# Substitutions in a minibinder against a CYTH domain-containing protein

The binder covers a stretch of beta strands and neighboring loops on a CYTH domain-containing protein from Haloferacales. Aromatic and aliphatic side chains lie across this surface, interspersed with glutamates and lysines.

The target sequence is: MKFEPSQLSGNTEEIVSMFIEYVTRTDEEIKHEEERGQRKTQVKIFLANNHGFKLGSLNTEIERLAETEGLSDYIQRYITEHNFHEERLGEDVSYVEIDTPKRARTDQFVFIDDGDYLRVITAERRKWTKKTVEKLLQYLPSLERVFLTPSDLEEIVEELYGTSVSGFTAKYHSYKTDKRASIRFHGGTDEDLQKVENVFDAKPTRLEFKQRNSPDAAIRSSVAQEGHFTFSSVRPGSEERGRQTLEELSKGFESHDQQNYKIEHKPIRESFKDGFTIEGGTTLRLIDDSEEYTLDQDTADFLEERVLDHKRRYEYSVWEHGNYLVFDKDTSEPFEITVEAEDIHLHAKEATTSTSFRDFCSLVFEEFDSTYTLEKNSRKLKV

The starting 64-residue minibinder is: SYEEALRELEERMARATSLYERIYALDRFKVRVREAAGGFLTAAIRKLYLDQFRAFPENERRRR

The binder's helix 2 runs past target W319, L325 and P334 and meets the loop from K349 to A351, while helix 3 covers target E315, F327 and K329. Every residue numbered in the hundreds belongs to the target. All structures and binding effects described here are computed predictions, not experimental findings. Each round is compared with the parent, the best design up to that point.

Round 1. Binding to the target under Y49->F is predicted to improve. Both rings, on helix 3, rest against target F327 and P334, which suggests that this nonpolar patch has no use for a hydroxyl. Elsewhere, binder Y20 gains a hydrogen bond to target E336, while I23 loses touch with P334. The substitution is carried forward.

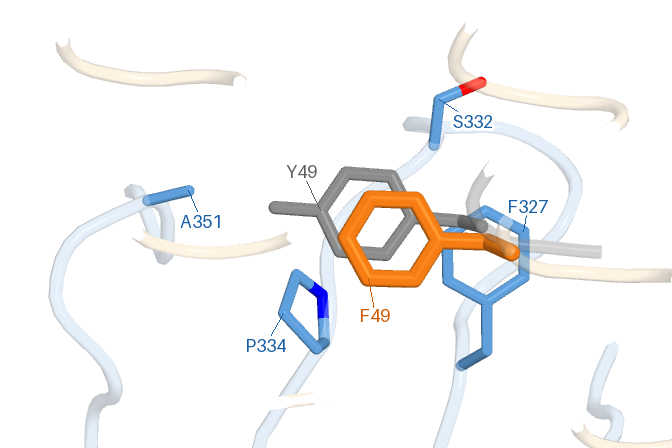
Y49->F near target F327 and P334, with the old side chain gray, the new one orange and target residues blue. Only one of the repeated predictions is pictured each time, with dashes for its possible hydrogen bonds; a bond that most other predictions lack is treated as absent in the text.

Round 2. Looking at D27->L + R28->F + R63->K, the predicted verdict is strongly unfavorable. In the parent's helix 2, D27 hydrogen-bonds to the backbone of target E350 and A351, and R28 forms a salt bridge with E350. Binder R63 has no lasting contact. The variant cannot be placed reliably, perhaps because leucine cannot accept those hydrogen bonds. The parent stays.

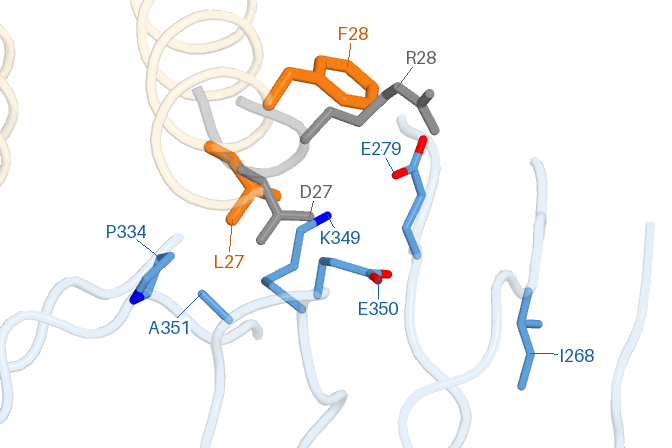
D27->L + R28->F beside target K349, E350 and A351.

Round 3. With E21->D + F56->N + E60->V, the binder is predicted to be on par with the parent. On helix 2, the shorter D21 withdraws from the like charge of target D274. On helix 3, N56 grazes target S317 where phenylalanine had no regular partner, and V60 gives up contact with V318. These contacts may be minor or may offset one another. None of the substitutions is kept.

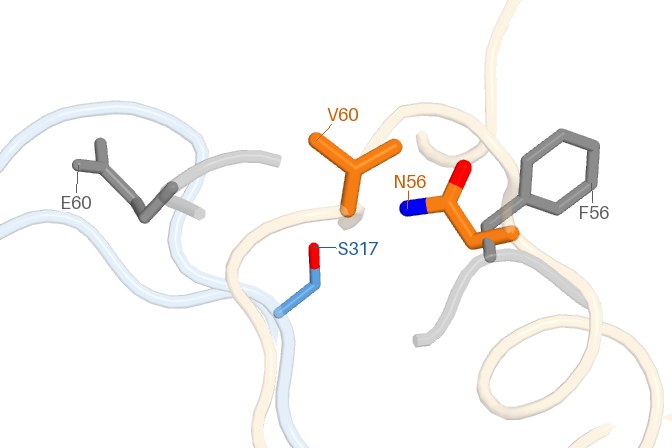
E60->V + F56->N near target S317, with the old binder laid onto the new pose.

Round 4. Against the target, Y24->Q + L50->W + E60->N makes for a much worse predicted binder. Position 24, on helix 2, trades packing on target F276 and T277 and a hydrogen bond to T277 for one to K349. N60 loses target V318. On helix 3, W50 meets the same E315, F327 and K329 as leucine, so its bulk finds no new partner and may crowd the site, although its effect is not isolated. The set is dropped.

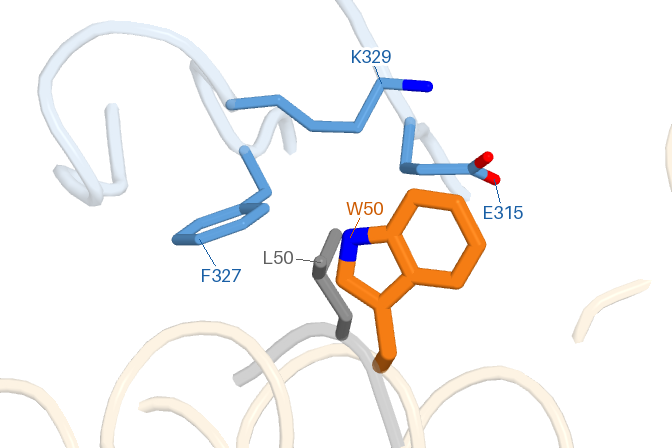
L50->W among target E315, F327 and K329.

Round 5. If R28->Q is applied to the binder, binding is expected to stay flat. The salt bridge to target E350 gives way to glancing contacts with I268 and E350, while binder Y24 gains a hydrogen bond to E270. The positive charge at 28 therefore appears dispensable. The parent is retained.

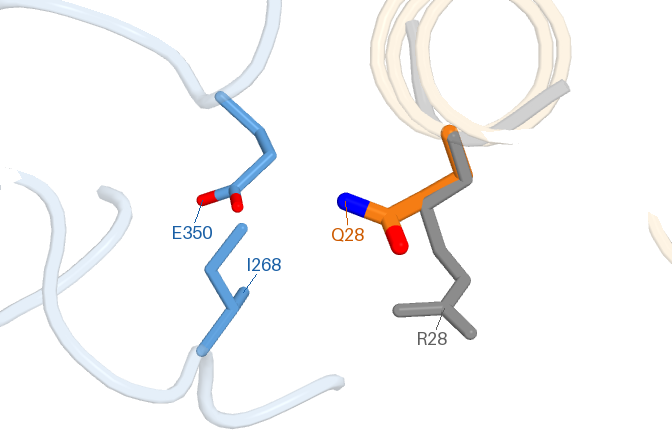
R28->Q beside target I268 and E350.

Round 6. Binding under E21->R is predicted to be severely impaired. Binder E21 lies near target D274, so reversing its charge might seem to turn repulsion into attraction, yet no dependable bound arrangement emerges. The contacts do not explain this loss, and E21 stays.

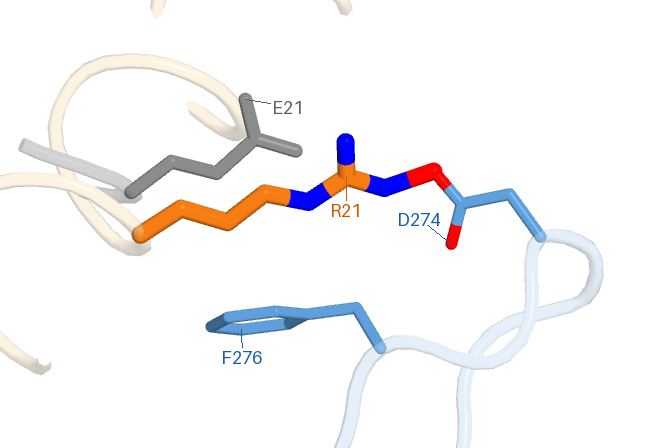
E21->R near target D274 and F276.

Round 7. For Y20->S + R34->Q + F56->L, the computed verdict is strongly unfavorable, and the binder's placement becomes uncertain. In the parent, Y20 on helix 2 lies against target F276, W319 and E336 and hydrogen-bonds to the last. R34 only brushes target E350 and A351, and F56 has no consistent contact. Serine's short reach at 20 is thus a plausible cause, though unproven. All three are discarded.

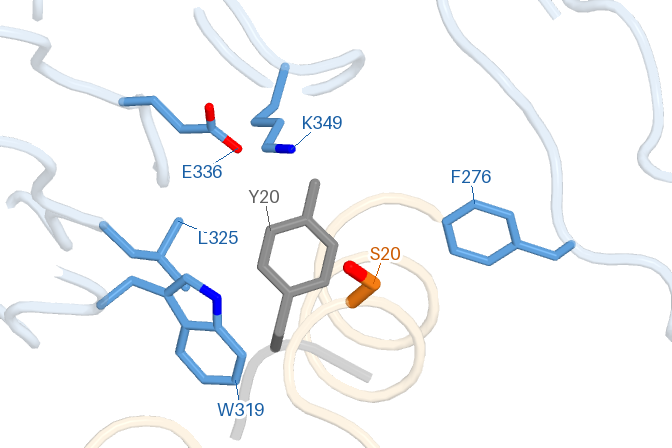
Y20->S among target F276, W319 and E336.

Round 8. Y24->I in the binder is modelled as roughly level with the parent. Isoleucine gives up the tyrosine's contacts with target F276 and T277 and leans on K349, while binder Y20 gains contact with L325 and a hydrogen bond to K349. Neither ring nor hydroxyl seems essential at 24. The parent is unchanged.

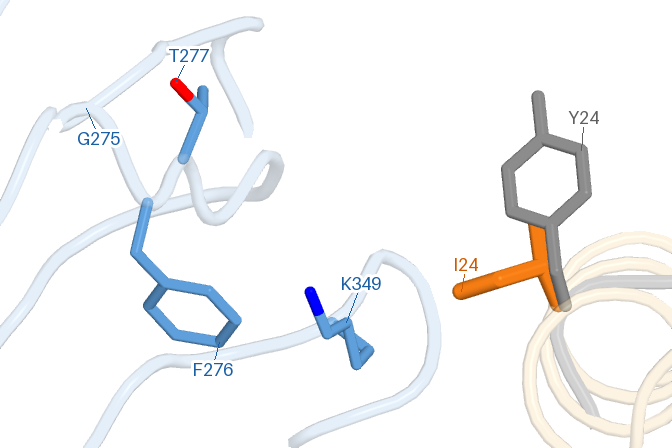
Y24->I with target F276, T277 and K349.

Round 9. Against the target, I23->W + D27->Y + R46->W makes for a far worse predicted binder, with no convincing docked position. In the parent, I23 on helix 2 touches target L325 and K349, and D27 holds the backbone of E350 and A351. R46, on helix 3, lies along target F327 and S332 and hydrogen-bonds to the backbone of K329. Three large rings may overfill the interface and break these bonds. None is carried forward.

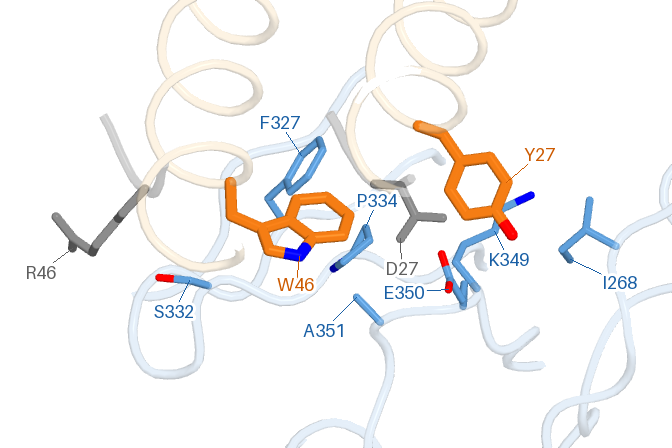
D27->Y + R46->W near target F327, S332, E350 and A351.

Round 10. If E21->K + I23->V + R54->M is applied, predicted binding falls sharply, and the complex cannot be modelled with confidence. Valine shortens the side chain facing target L325, and methionine cannot keep the salt bridge from R54, on helix 3, to target E315. A positive residue at 21 also recalls round 6, but any of the three could contribute. The parent stands.

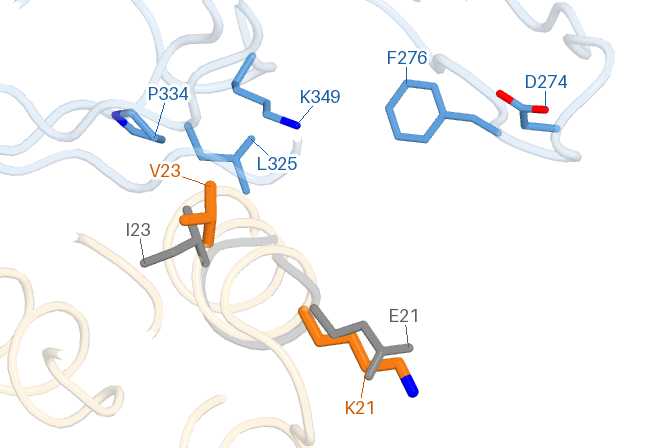
I23->V + E21->K near target D274, F276, L325 and K349.

Round 11. Binding under Y20->R is predicted to improve. Arginine keeps contact with target W319, exchanges F276 for L325, and replaces the hydrogen bond to E336 with a salt bridge. It also hydrogen-bonds to the backbone of target K382. A long, flexible side chain may fit this partly nonpolar, partly charged site better than a rigid ring. R20 joins the parent.

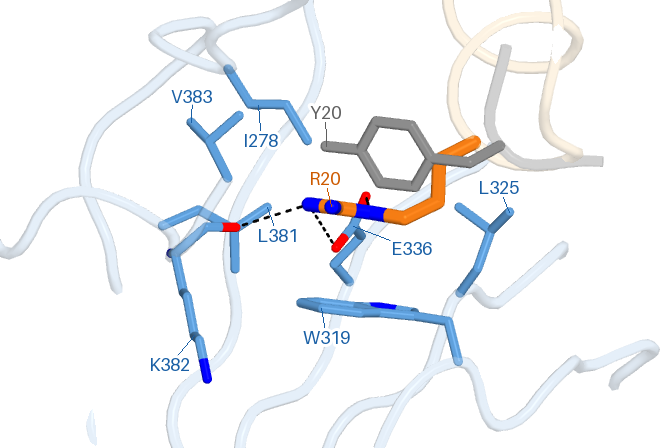
Y20->R among target W319, L325, E336 and K382.

Round 12. Looking at R28->Q + K30->L + P57->V, the predicted verdict is favorable. Q28 holds target E350 by a hydrogen bond instead of a salt bridge. Position 30, on helix 2, leaves target A351 and the S332 backbone to settle against P334. On helix 3, V57 reaches target S317, where proline had no stable contact. The binder shifts: L19 moves from target L325 to W319, R20 leaves both, and R34 hydrogen-bonds to the T331 backbone. Since R28->Q alone was neutral earlier, the gain may come from nonpolar packing or from removing a proline from a helix. All three are kept.

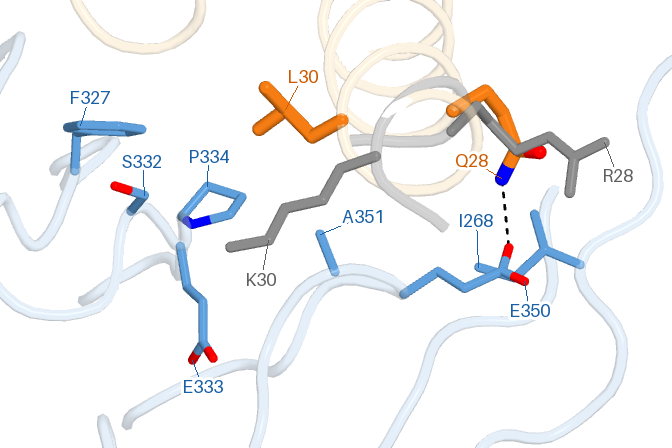
K30->L + R28->Q beside target S332, P334, E350 and A351.

Round 13. With R12->K, the binder is expected to match the parent. Neither side chain engages the target from helix 1, and the charge is conserved. Binder R20 loses contact with target V383 at no apparent cost. The substitution is not adopted.

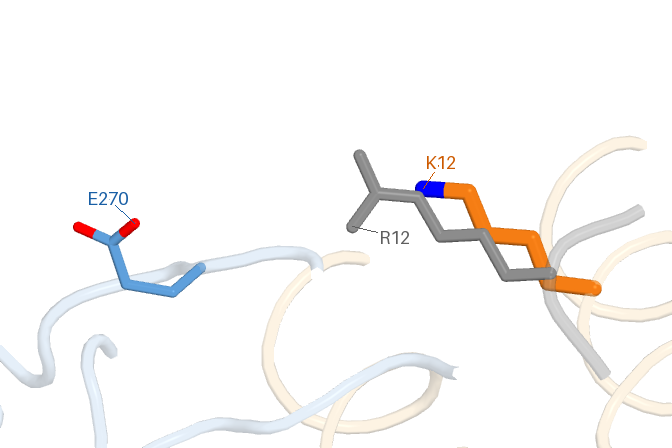
R12->K shown with target E270.

Round 14. Against the target, F56->R makes for a much worse binder in the prediction. In the current parent F56 rests on target L325, and arginine loses that contact. New contacts from binder I23 to target K349 and binder R64 to W319 do not compensate. A charge probably suits this nonpolar spot poorly; asparagine may have been tolerated in round 3 because it is neutral and F56 was not yet engaged. F56 stays.

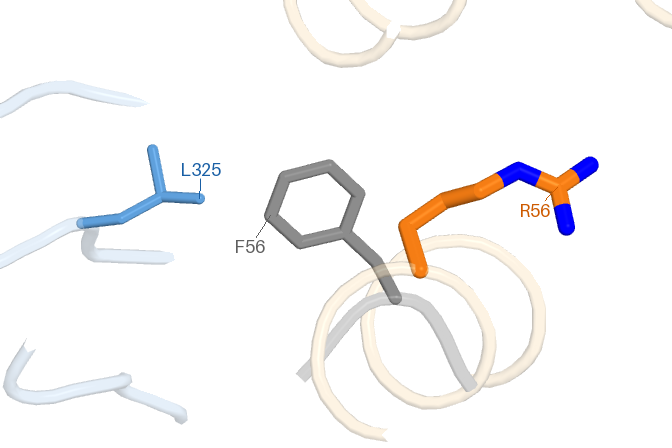
F56->R beside target L325.

Round 15. If R15->Y + E21->D + Y24->T is applied, computed binding stays about flat. Position 15, on helix 1, has no regular target partner before or after. The shorter D21 and T24 both release target F276, T24 also releases E270, and binder Q28 loses its hydrogen bond to E350. These loop contacts appear to contribute little. The parent is retained.

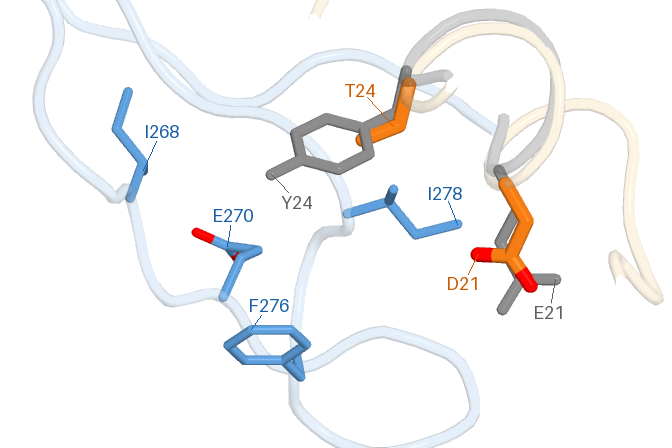
Y24->T + E21->D near target E270, F276 and I278.

Round 16. Binding under R20->M is predicted to be preserved. Methionine makes no lasting contact, losing the salt bridge to target E336 and the packing on V383, but also escaping the like charge of K349. These effects may cancel, so the gain in round 11 cannot simply be credited to the salt bridge. R20 stays.

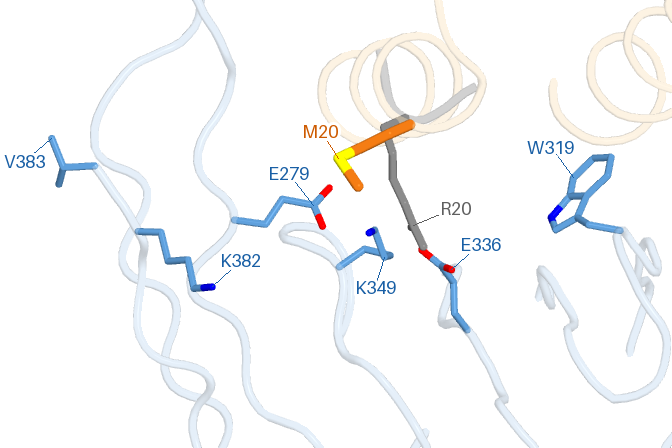
R20->M among target E336, K349 and V383.

The best design is the parent formed in round 12, which carries Y20->R + R28->Q + K30->L + Y49->F + P57->V. It is predicted to bind far better than the starting design, and its interface is modelled with confidence.

Its sequence is: SYEEALRELEERMARATSLRERIYALDQFLVRVREAAGGFLTAAIRKLFLDQFRAFVENERRRR

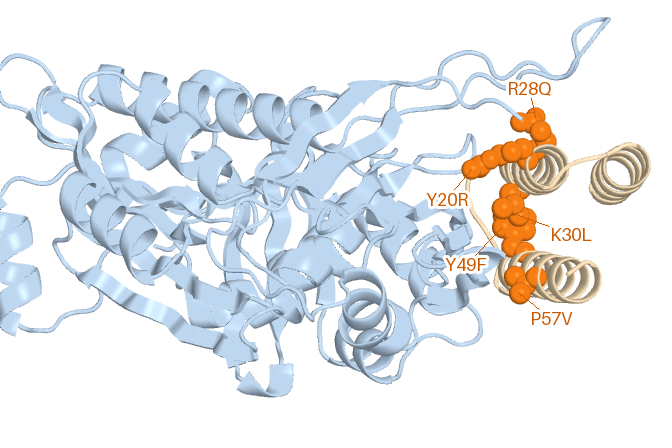
The whole final complex, with the target pale blue, the binder pale orange and side chains that differ from the start as orange spheres.

The predictions favor a nonpolar center covering target W319, L325, F327 and P334. The binder supplies it with aliphatic L19, I23, L30 and L50 and aromatic F49, F53 and F56, with V57 alongside on target S317. Single substitutions support phenylalanine at 49 and 56; the others rest on grouped changes or contacts alone.

Around that center, the favored design holds the target's loop backbone with D27, R34 and R46 and pairs R54 with target E315. Binder position 20 suits a long, flexible side chain, either arginine or methionine. Position 21 accepts either acid, 24 accepts tyrosine, isoleucine or threonine, and 28 accepts arginine or glutamine. The predictions argue against a positive residue at 21 and arginine at 56. Less certainly, because these came in groups, they disfavor serine at 20, replacing D27, and tryptophan at 23, 46 or 50.